Side-chain edits in a minibinder against glutamine--fructose-6-phosphate aminotransferase

The target is the SIS domain of glutamine--fructose-6-phosphate aminotransferase [isomerizing] from Candida albicans.

Target sequence: WLSTIRRCRRIIMIACGTSYHSCLATRSIFEELTEIPVSVELASDFLDRRSPVFRDDTCVFVSQSGETADSILALQYCLERGALTVGIVNSVGSSMSRQTHCGVHINAGPEIGVASTKAYTSQYIALVMFALSLSNDSIS

Starting binder sequence: RIDEILRILLRGVEGTPRSEVKAIIDNMDRAMDGFGRDFISALRRLEPSEARNKLAALLTDFHNQ

The two are predicted to dock like this:
């Protein structure tokens, strides 16, 4: 999956709530590390605008529950347009993690607590680590 | 500027409970086969700095556990 993502034209990060803020916080870092254009979209606004999505786009969905209705609808929209979909989801076994092409479960469950701040930090860490992994491969 | 990004990441990792950081790394390694090695390799290719060295050592320990 990493090699396919490295060849994409752009990355569209799609999220709601605190997850949207984690995407905003990492957008410039992600662009700097990967040299891939990144946009951050609020799922509801993305759907209302019917934003264009192409087969060579990578859509990254960041969600705590993976069950947010607007995010799932945005995921289905991206799938219908043939884009590669990546899920970064805190909860295990969610609808979003089952429907995305690849993804990461962040263990921010009951053991870690219920504060949205901890979910945000976990998502931040995962996004930066993901960006660094994408930047490492100059094989092609 | 990459060093600044690494310092921010290091502070986030140090401020996060160790069990959470380990869970993140384990889940990422499980979801993306070989992720932990690719990530540690990418980090080690960056110009050496205090933040880079601390992050590499910390994440290597989590990956190997």
């Amino acid at each position: 999956w990493l090699s396919t993502i490295r060849r994409c034209r752009r990355i569209i990060m799609i999220a709601c709530g605190t997850s949207y803020h984690s995407c905003l916080a990492t957008r410039s870092i992600f662009e700097e590390l990967t040299e891939i254009p990144v946009s951050v979209e609020l799922a509801s606004d993305f759907l209302d605008r019917r934003s264009p999505v192409f087969r060579d786009d990578t859509c990254v969905f960041v969600s705590q529950s993976g069950e947010t209705a607007d995010s799932i609808l945005a995921l289905q929209y991206c799938l219908e347009r043939g884009a590669l979909t990546v899920g970064i989801v805190n909860s295990v076994g969610s609808s979003m993690s089952r429907q995305t092409h690849c993804g990461v479960h962040i263990n921010a469950g009951p053991e870690i607590g219920v504060a949205s701040t901890k979910a945000y930090t976990s998502q931040y860490i995962a996004l930066v680590m993901f960006a660094l992994s994408l930047s490492n491969d100059s094989i092609s | 500027r990459i060093d600044e990004i690494l310092r921010i990441l290091l502070r986030g990792v140090e401020g996060t409970p160790r069990s959470e950081v380990k869970a993140i790394i384990d889940n990422m390694d499980r979801a993306m086969d070989g992720f932990g090695r690719d990530f540690i390799s990418a980090l080690r290719r960056l110009e050496p700095s205090e933040a880079r060295n601390k992050l590499a050592a910390l994440l290597t320990d989590f990956h190997n556990q």

Every structure and every effect on binding described here is computed, not measured.

1. Changing binder alanine 42 to asparagine is predicted to impair binding. The alanine, in helix 3, rests against target Leu132 and Asn136, whereas the edited binder cannot be placed reliably on the target. A larger, polar amide probably fits poorly where a methyl group meets a leucine. The starting design remains the running best.

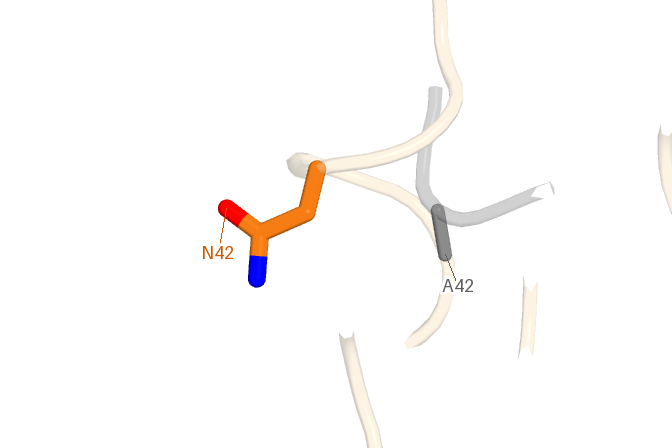
Alanine 42 to asparagine, with the old binder overlaid on the new pose, the old side chain gray and the new one orange; target residues, blue elsewhere, are too distant to be drawn. Throughout, dashed lines are the polar contacts of just the one model drawn; the discussion ignores those that don't recur across predictions.

2. The candidate with alanine 23 to tyrosine ranks worse and is set aside. Ala23, in binder helix 2, only grazes target Asn107, and with tyrosine the binding geometry becomes uncertain. A lightly contacting position may still lack room for an aromatic ring.

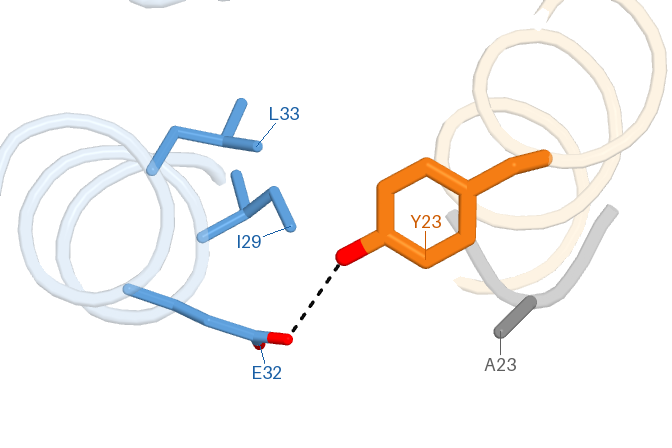
Alanine 23 to tyrosine, with the old binder overlaid on the new pose and target Ile29, Glu32 and Leu33 shown.

3. Editing phenylalanine 39 to leucine is expected to hurt. The ring extends from binder helix 3 to target Met129 and Leu132, and no dependable arrangement emerges for its replacement. Leucine is also hydrophobic but offers less surface, a loss that this particular design may be unable to absorb. The running best is unchanged.

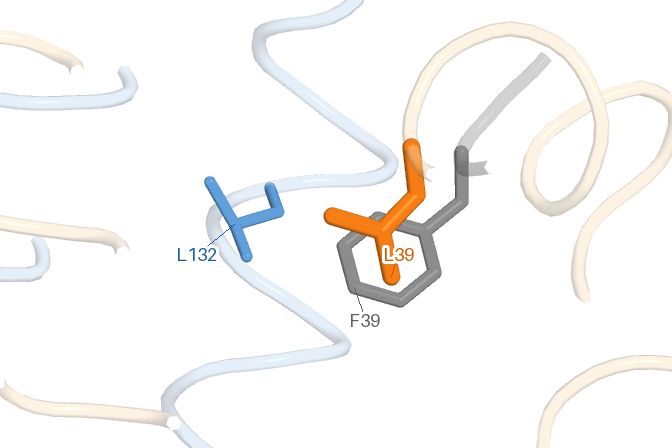
Phenylalanine 39 to leucine beside target Leu132, with the old binder superposed on the new pose.

4. Glutamate 20 to threonine is expected to reduce affinity, and the edit is dropped. The glutamate, in binder helix 2, brushes target Lys118 and Ser122, while the threonine candidate has no well-defined placement. Losing a negative charge near the lysine could matter, although such light contacts do not establish the cause.

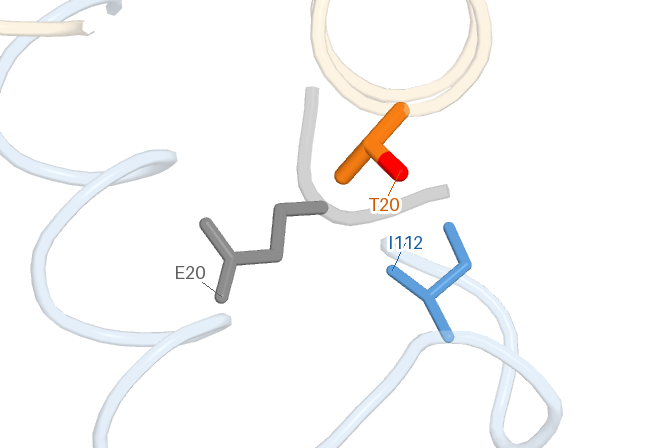
Glutamate 20 to threonine near target Ile112, with the old binder superposed on the new pose.

5. With methionine 28 to phenylalanine, the candidate ranks far better and becomes the running best. From binder helix 2, methionine lies against target Val104, Ala126 and Met129. The ring keeps Val104 and Ala126, gives up Met129, and reaches target Ile88 and Phe130. Nearby, binder Ile24, Met32 and Phe35 gain contacts with target Ala126, Cys102 and Leu2, respectively. A broad, rigid side chain plausibly fills this hydrophobic hollow and steadies an interface that is otherwise marginal.

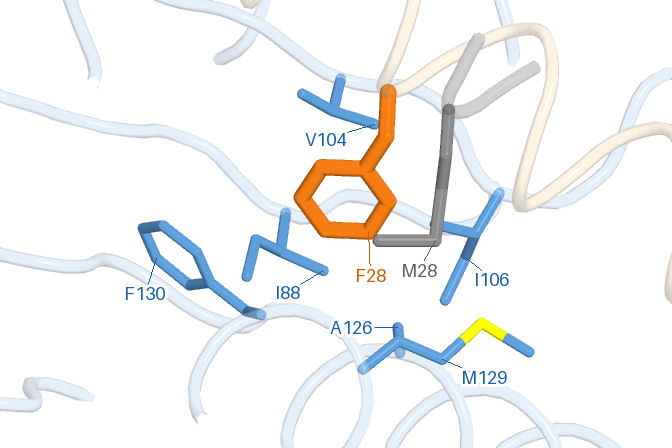
Methionine 28 to phenylalanine among target Ile88, Val104, Ile106, Ala126, Met129 and Phe130.

6. Isoleucine 8 to glycine, together with phenylalanine 39 to leucine, is predicted to impair binding. In binder helix 1, Ile8 leans on target Tyr124, which glycine scarcely reaches. Binder Leu39 retains target Met129 and Leu132 but loses Ser133, and the backbone hydrogen bond from binder Phe35 to that serine disappears. Both edits remove nonpolar surface, which may explain the result, but their shares cannot be separated. Neither is carried forward from this candidate.

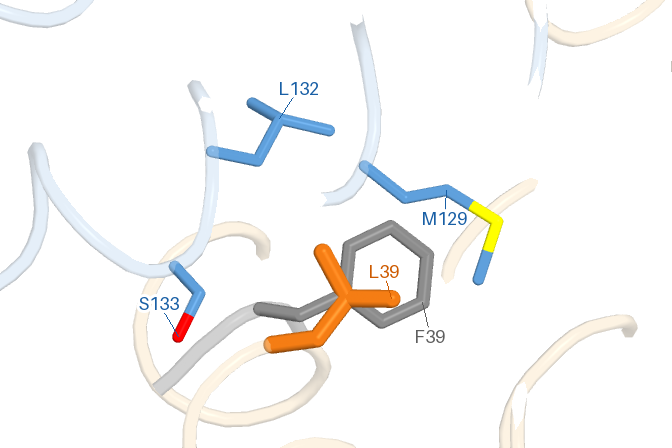
Phenylalanine 39 to leucine with target Met129, Leu132 and Ser133.

7. Glycine 12 to alanine is expected to help slightly, and it joins Phe28 in the running best. The glycine, in binder helix 1, makes only glancing contact with target Thr121 and Ile125, whereas the new methyl group sits against Ile125. Alanine also favors a helix more than glycine does, so the gain could come from packing, from a steadier helix, or from both.

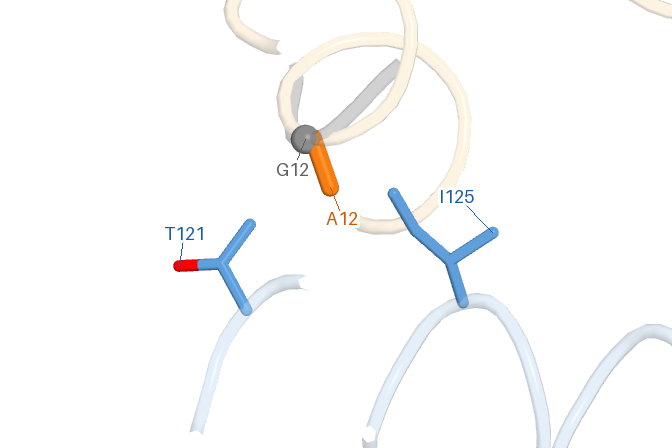
Glycine 12 to alanine beside target Thr121 and Ile125.

8. Returning phenylalanine 28 to methionine leaves predicted binding about the same. Methionine holds target Val104 and Phe130 but lacks the ring's contacts with Ile88 and Ala126. The large advantage of phenylalanine in candidate 5 therefore does not recur once binder Ala12 is present. Perhaps either residue is enough to settle the interface, leaving little for the other to add. The running best keeps Phe28.

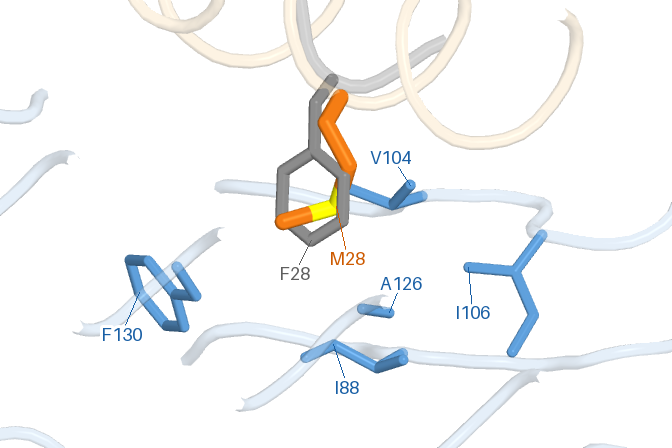
Phenylalanine 28 to methionine among target Ile88, Val104, Ile106, Ala126 and Phe130.

9. The candidate carrying phenylalanine 39 to isoleucine ranks level with the running best and does not replace it. Isoleucine meets the same target residues as the ring: Met129, Leu132 and Ser133. With binder Ala12 and Phe28 in place, this patch appears to accept a branched aliphatic side chain as readily as an aromatic one.

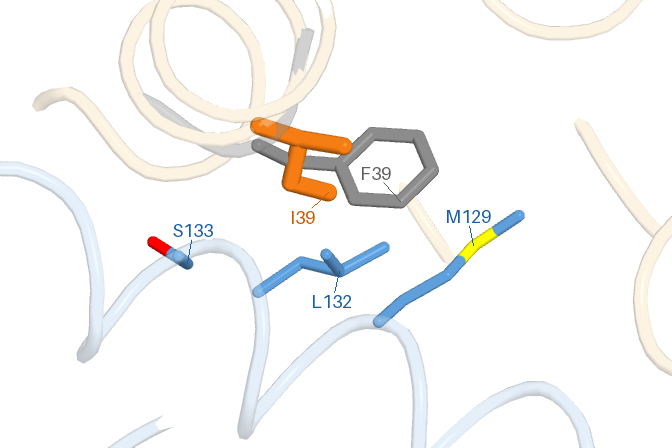
Phenylalanine 39 to isoleucine with target Met129, Leu132 and Ser133.

10. Combining isoleucine 25 to phenylalanine with leucine 59 to phenylalanine is expected to reduce affinity sharply. The original side chains, in binder helices 2 and 4, both touch target Met129, and the edited binder cannot be positioned with confidence. Adding both rings around the same methionine may crowd the interface or the binder's own core, though neither edit can be blamed individually. The pair is discarded.

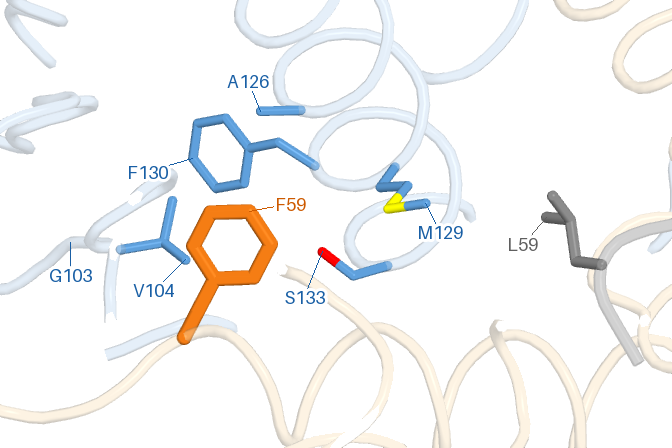
Leucine 59 to phenylalanine, with the old binder overlaid on the new pose and target residues including Val104, Ala126, Met129 and Phe130.

11. Isoleucine 8 to leucine makes little difference to predicted affinity. Either isomer lies against target Tyr124, which suggests that the tyrosine is indifferent to where the side chain branches. New contacts elsewhere, including a hydrogen bond from binder Arg1 to target Ser28, bring no net advantage, and the running best retains Ile8.

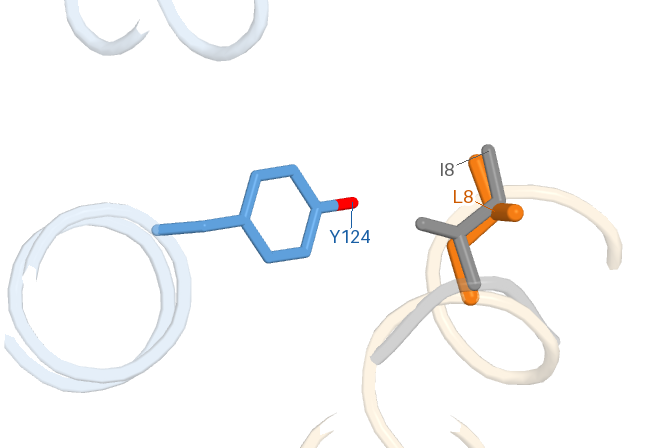
Isoleucine 8 to leucine beside target Tyr124.

12. Aspartate 38 to asparagine and leucine 59 to tyrosine are together expected neither to help nor to hurt. In binder helix 3, Asp38 forms a salt bridge with target Arg6. The neutral amide loses that bridge but preserves the contact with target Ser133 and the hydrogen bond to Asn136. Binder Tyr59 gives up target Met129 and finds no lasting partner. Both lost interactions seem dispensable here, unless shifts elsewhere compensate. The running best stands.

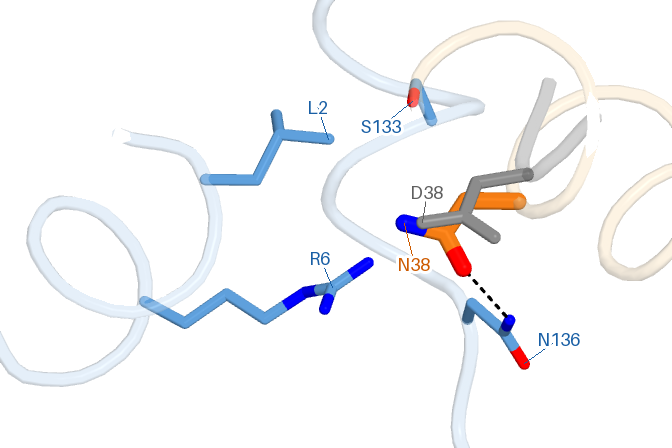
Aspartate 38 to asparagine with target Leu2, Arg6, Ser133 and Asn136.

13. A candidate with isoleucine 24 to leucine and phenylalanine 35 to leucine ranks far worse and is set aside. Ile24, in binder helix 2, nestles among target Ile106, Ser122, Ile125 and Ala126. Phe35, in binder helix 3, spans target Leu2, Met129, Phe130 and Ser133. After the edits, no trustworthy model of the complex emerges. Both replacements remain hydrophobic, so shape or size probably matters at one or both of these sites.

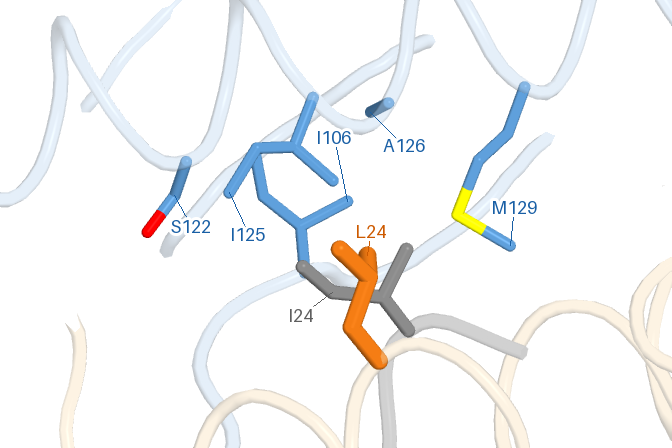
Isoleucine 24 to leucine among target Ile106, Ser122, Ile125, Ala126 and Met129.

14. Aspartate 33 to proline, paired with phenylalanine 39 to leucine, is predicted to improve binding slightly. Position 33 lies in a binder loop and only skims target Leu2 before and after. Binder Leu39 keeps target Met129 and Leu132 while losing Ser133, and binder Met32 gains target Ile5. Proline may stiffen the loop between helices 2 and 3, but no candidate tests it alone. Since Leu39 also appears in the poorer candidates 3 and 6, its effect seems to depend on the surrounding sequence. Both edits enter the running best.

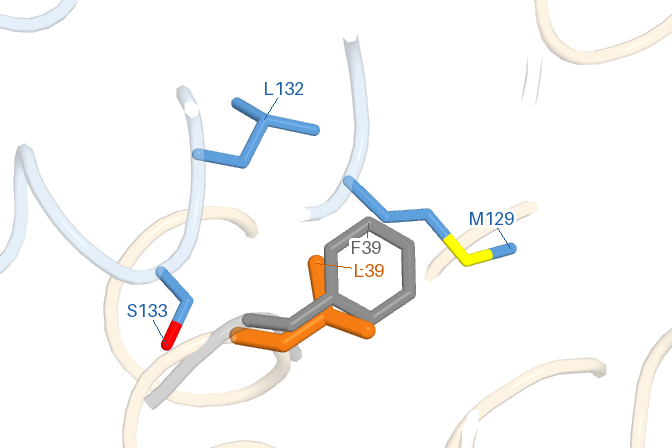
Phenylalanine 39 to leucine next to target Met129, Leu132 and Ser133.

15. Isoleucine 8 to glycine, now on its own, leaves the ranking essentially unchanged. Glycine again nearly loses touch with target Tyr124, but binder Ala12 now meets that ring. This candidate contains both edits of candidate 6 without the penalty, possibly because Ala12 covers for the missing side chain or Pro33 steadies the fold. Ile8 stays in the running best.

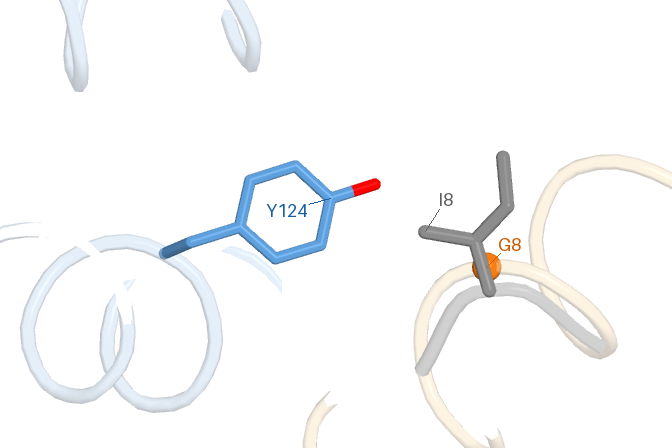
Isoleucine 8 to glycine beside target Tyr124.

16. No clear change in affinity is expected from arginine 45 to isoleucine. The arginine, in binder helix 3, donates a hydrogen bond to target Asn136, whereas isoleucine settles against target Ile139. Binder Asp38 and Ser41 also lose their hydrogen bonds to Asn136. Such bonds may be worth little where water can replace them, or the new nonpolar contact may offset their loss. The edit is not kept.

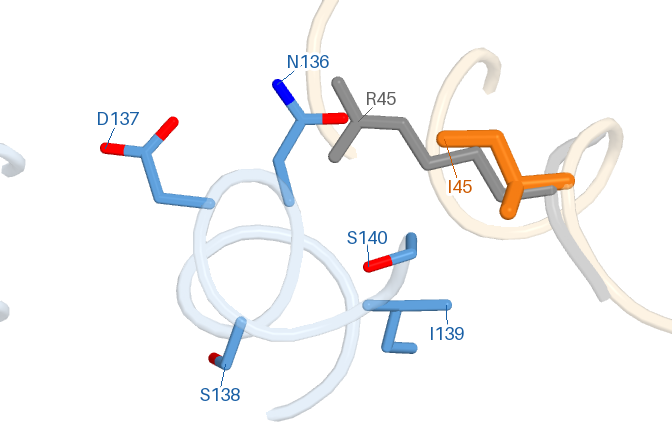
Arginine 45 to isoleucine along the target segment from Asn136 to Ser140.

17. With alanine 12 to leucine and arginine 45 to alanine, the candidate ranks about the same as the running best, which is retained. Binder Leu12 extends beyond target Ile125 to Thr121 and Tyr124, but binder Val13 and Thr16 lose their hold on Ile125. Binder Ala45 touches target Ser140 in place of the arginine's hydrogen bond to Asn136. The larger residue at position 12 seems to redistribute packing more than add to it, although opposing effects of the edits could also cancel.

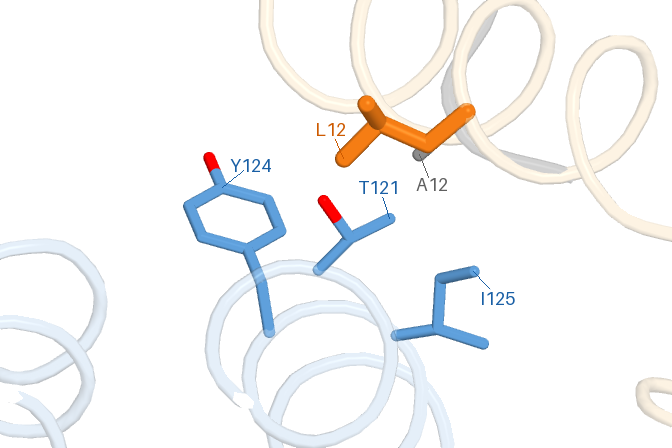
Alanine 12 to leucine with target Thr121, Tyr124 and Ile125.

18. Arginine 7 to alanine plus aspartate 38 to alanine is predicted to leave binding much as it is. Arg7, in binder helix 1, has no persistent target partner, and neither does its replacement. Binder Ala38 still touches target Ser133 but forfeits the salt bridge to Arg6 and the hydrogen bond to Asn136. As in candidate 12, the bridge looks optional, though a new one between binder Glu20 and target Lys118 may compensate. Neither edit is adopted.

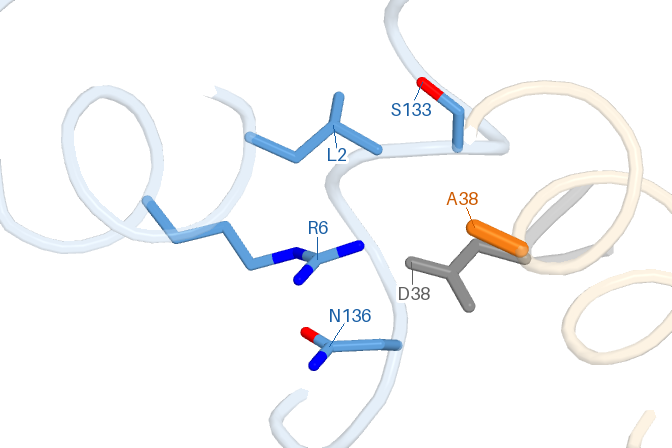
Aspartate 38 to alanine with target Leu2, Arg6, Ser133 and Asn136.

19. Isoleucine 25 to phenylalanine, combined with phenylalanine 28 to methionine, is expected to enhance affinity, and the candidate becomes the running best. Binder Phe25 loses the isoleucine's contact with target Met129 and makes no stable one of its own. Binder Met28 keeps target Val104 and Phe130 but not Ile88 or Ala126. Meanwhile, binder Ala23 gains target Ala108, and binder Ile24 gains target Ser122 and Ile125. The edited residues' own contacts do not explain the gain. Phe25 might reseat helix 2 from within the binder, with more room than in candidate 10, where positions 28, 39 and 59 are all aromatic. The methionine edit alone is neutral in candidate 8, but that background differs, so the credit stays with the pair.

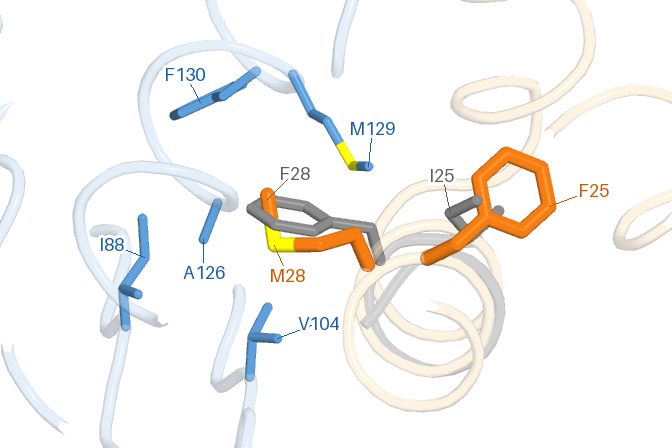
Phenylalanine 28 to methionine and isoleucine 25 to phenylalanine, with target Ile88, Val104, Ala126, Met129 and Phe130.

Candidate 19 is the best design overall. It ranks far better than the start, and its interface is predicted with moderate confidence. It carries glycine 12 to alanine, isoleucine 25 to phenylalanine, aspartate 33 to proline and phenylalanine 39 to leucine, with position 28 back at methionine.

Final binder sequence: RIDEILRILLRAVEGTPRSEVKAIFDNMDRAMPGFGRDLISALRRLEPSEARNKLAALLTDFHNQ

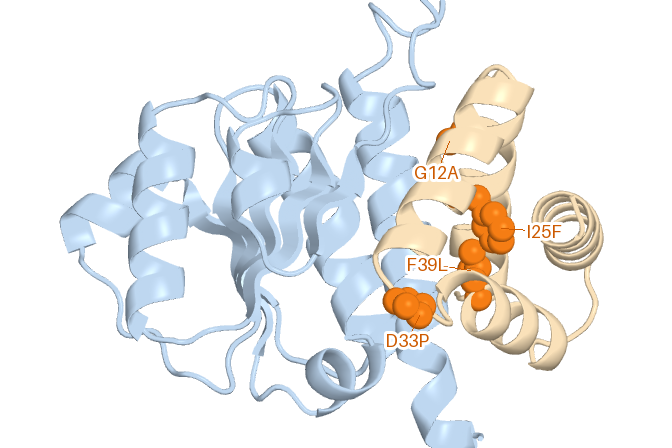
The whole final complex, with the target pale blue, the binder pale orange and the side chains that differ from the start as orange spheres.

The predictions favor a binder that covers the target's nonpolar helical face from Tyr124 to Ser133, along with neighboring Val104 and Ile106. Binder positions 24, 28, 35 and 39 carry the center of this interface. Ile24 and Phe35 are best preserved, since changing both to leucine has a large predicted cost. Position 28 suits phenylalanine or methionine, with the ring strongly preferred when position 12 is glycine. Position 39 suits a sizable hydrophobic residue: phenylalanine outranks leucine in the starting design, while isoleucine or leucine serves in better-supported ones. The models also favor alanine at binder position 12, facing target Ile125, and the binder pairings of Pro33 with Leu39 and Phe25 with Met28.

The periphery is more forgiving. In the higher-ranking designs, binder positions 8, 38 and 45 accept quite different side chains, and the polar links to target Arg6 and Asn136 appear replaceable. The edits to avoid, at least in the backgrounds examined, are asparagine for the small Ala42, tyrosine for the small Ala23, threonine for the acidic Glu20, and phenylalanine at both 25 and 59. Trimming the hydrophobic side chains at binder positions 8 and 39 together is also expected to hurt unless the rest of the design can make up for it.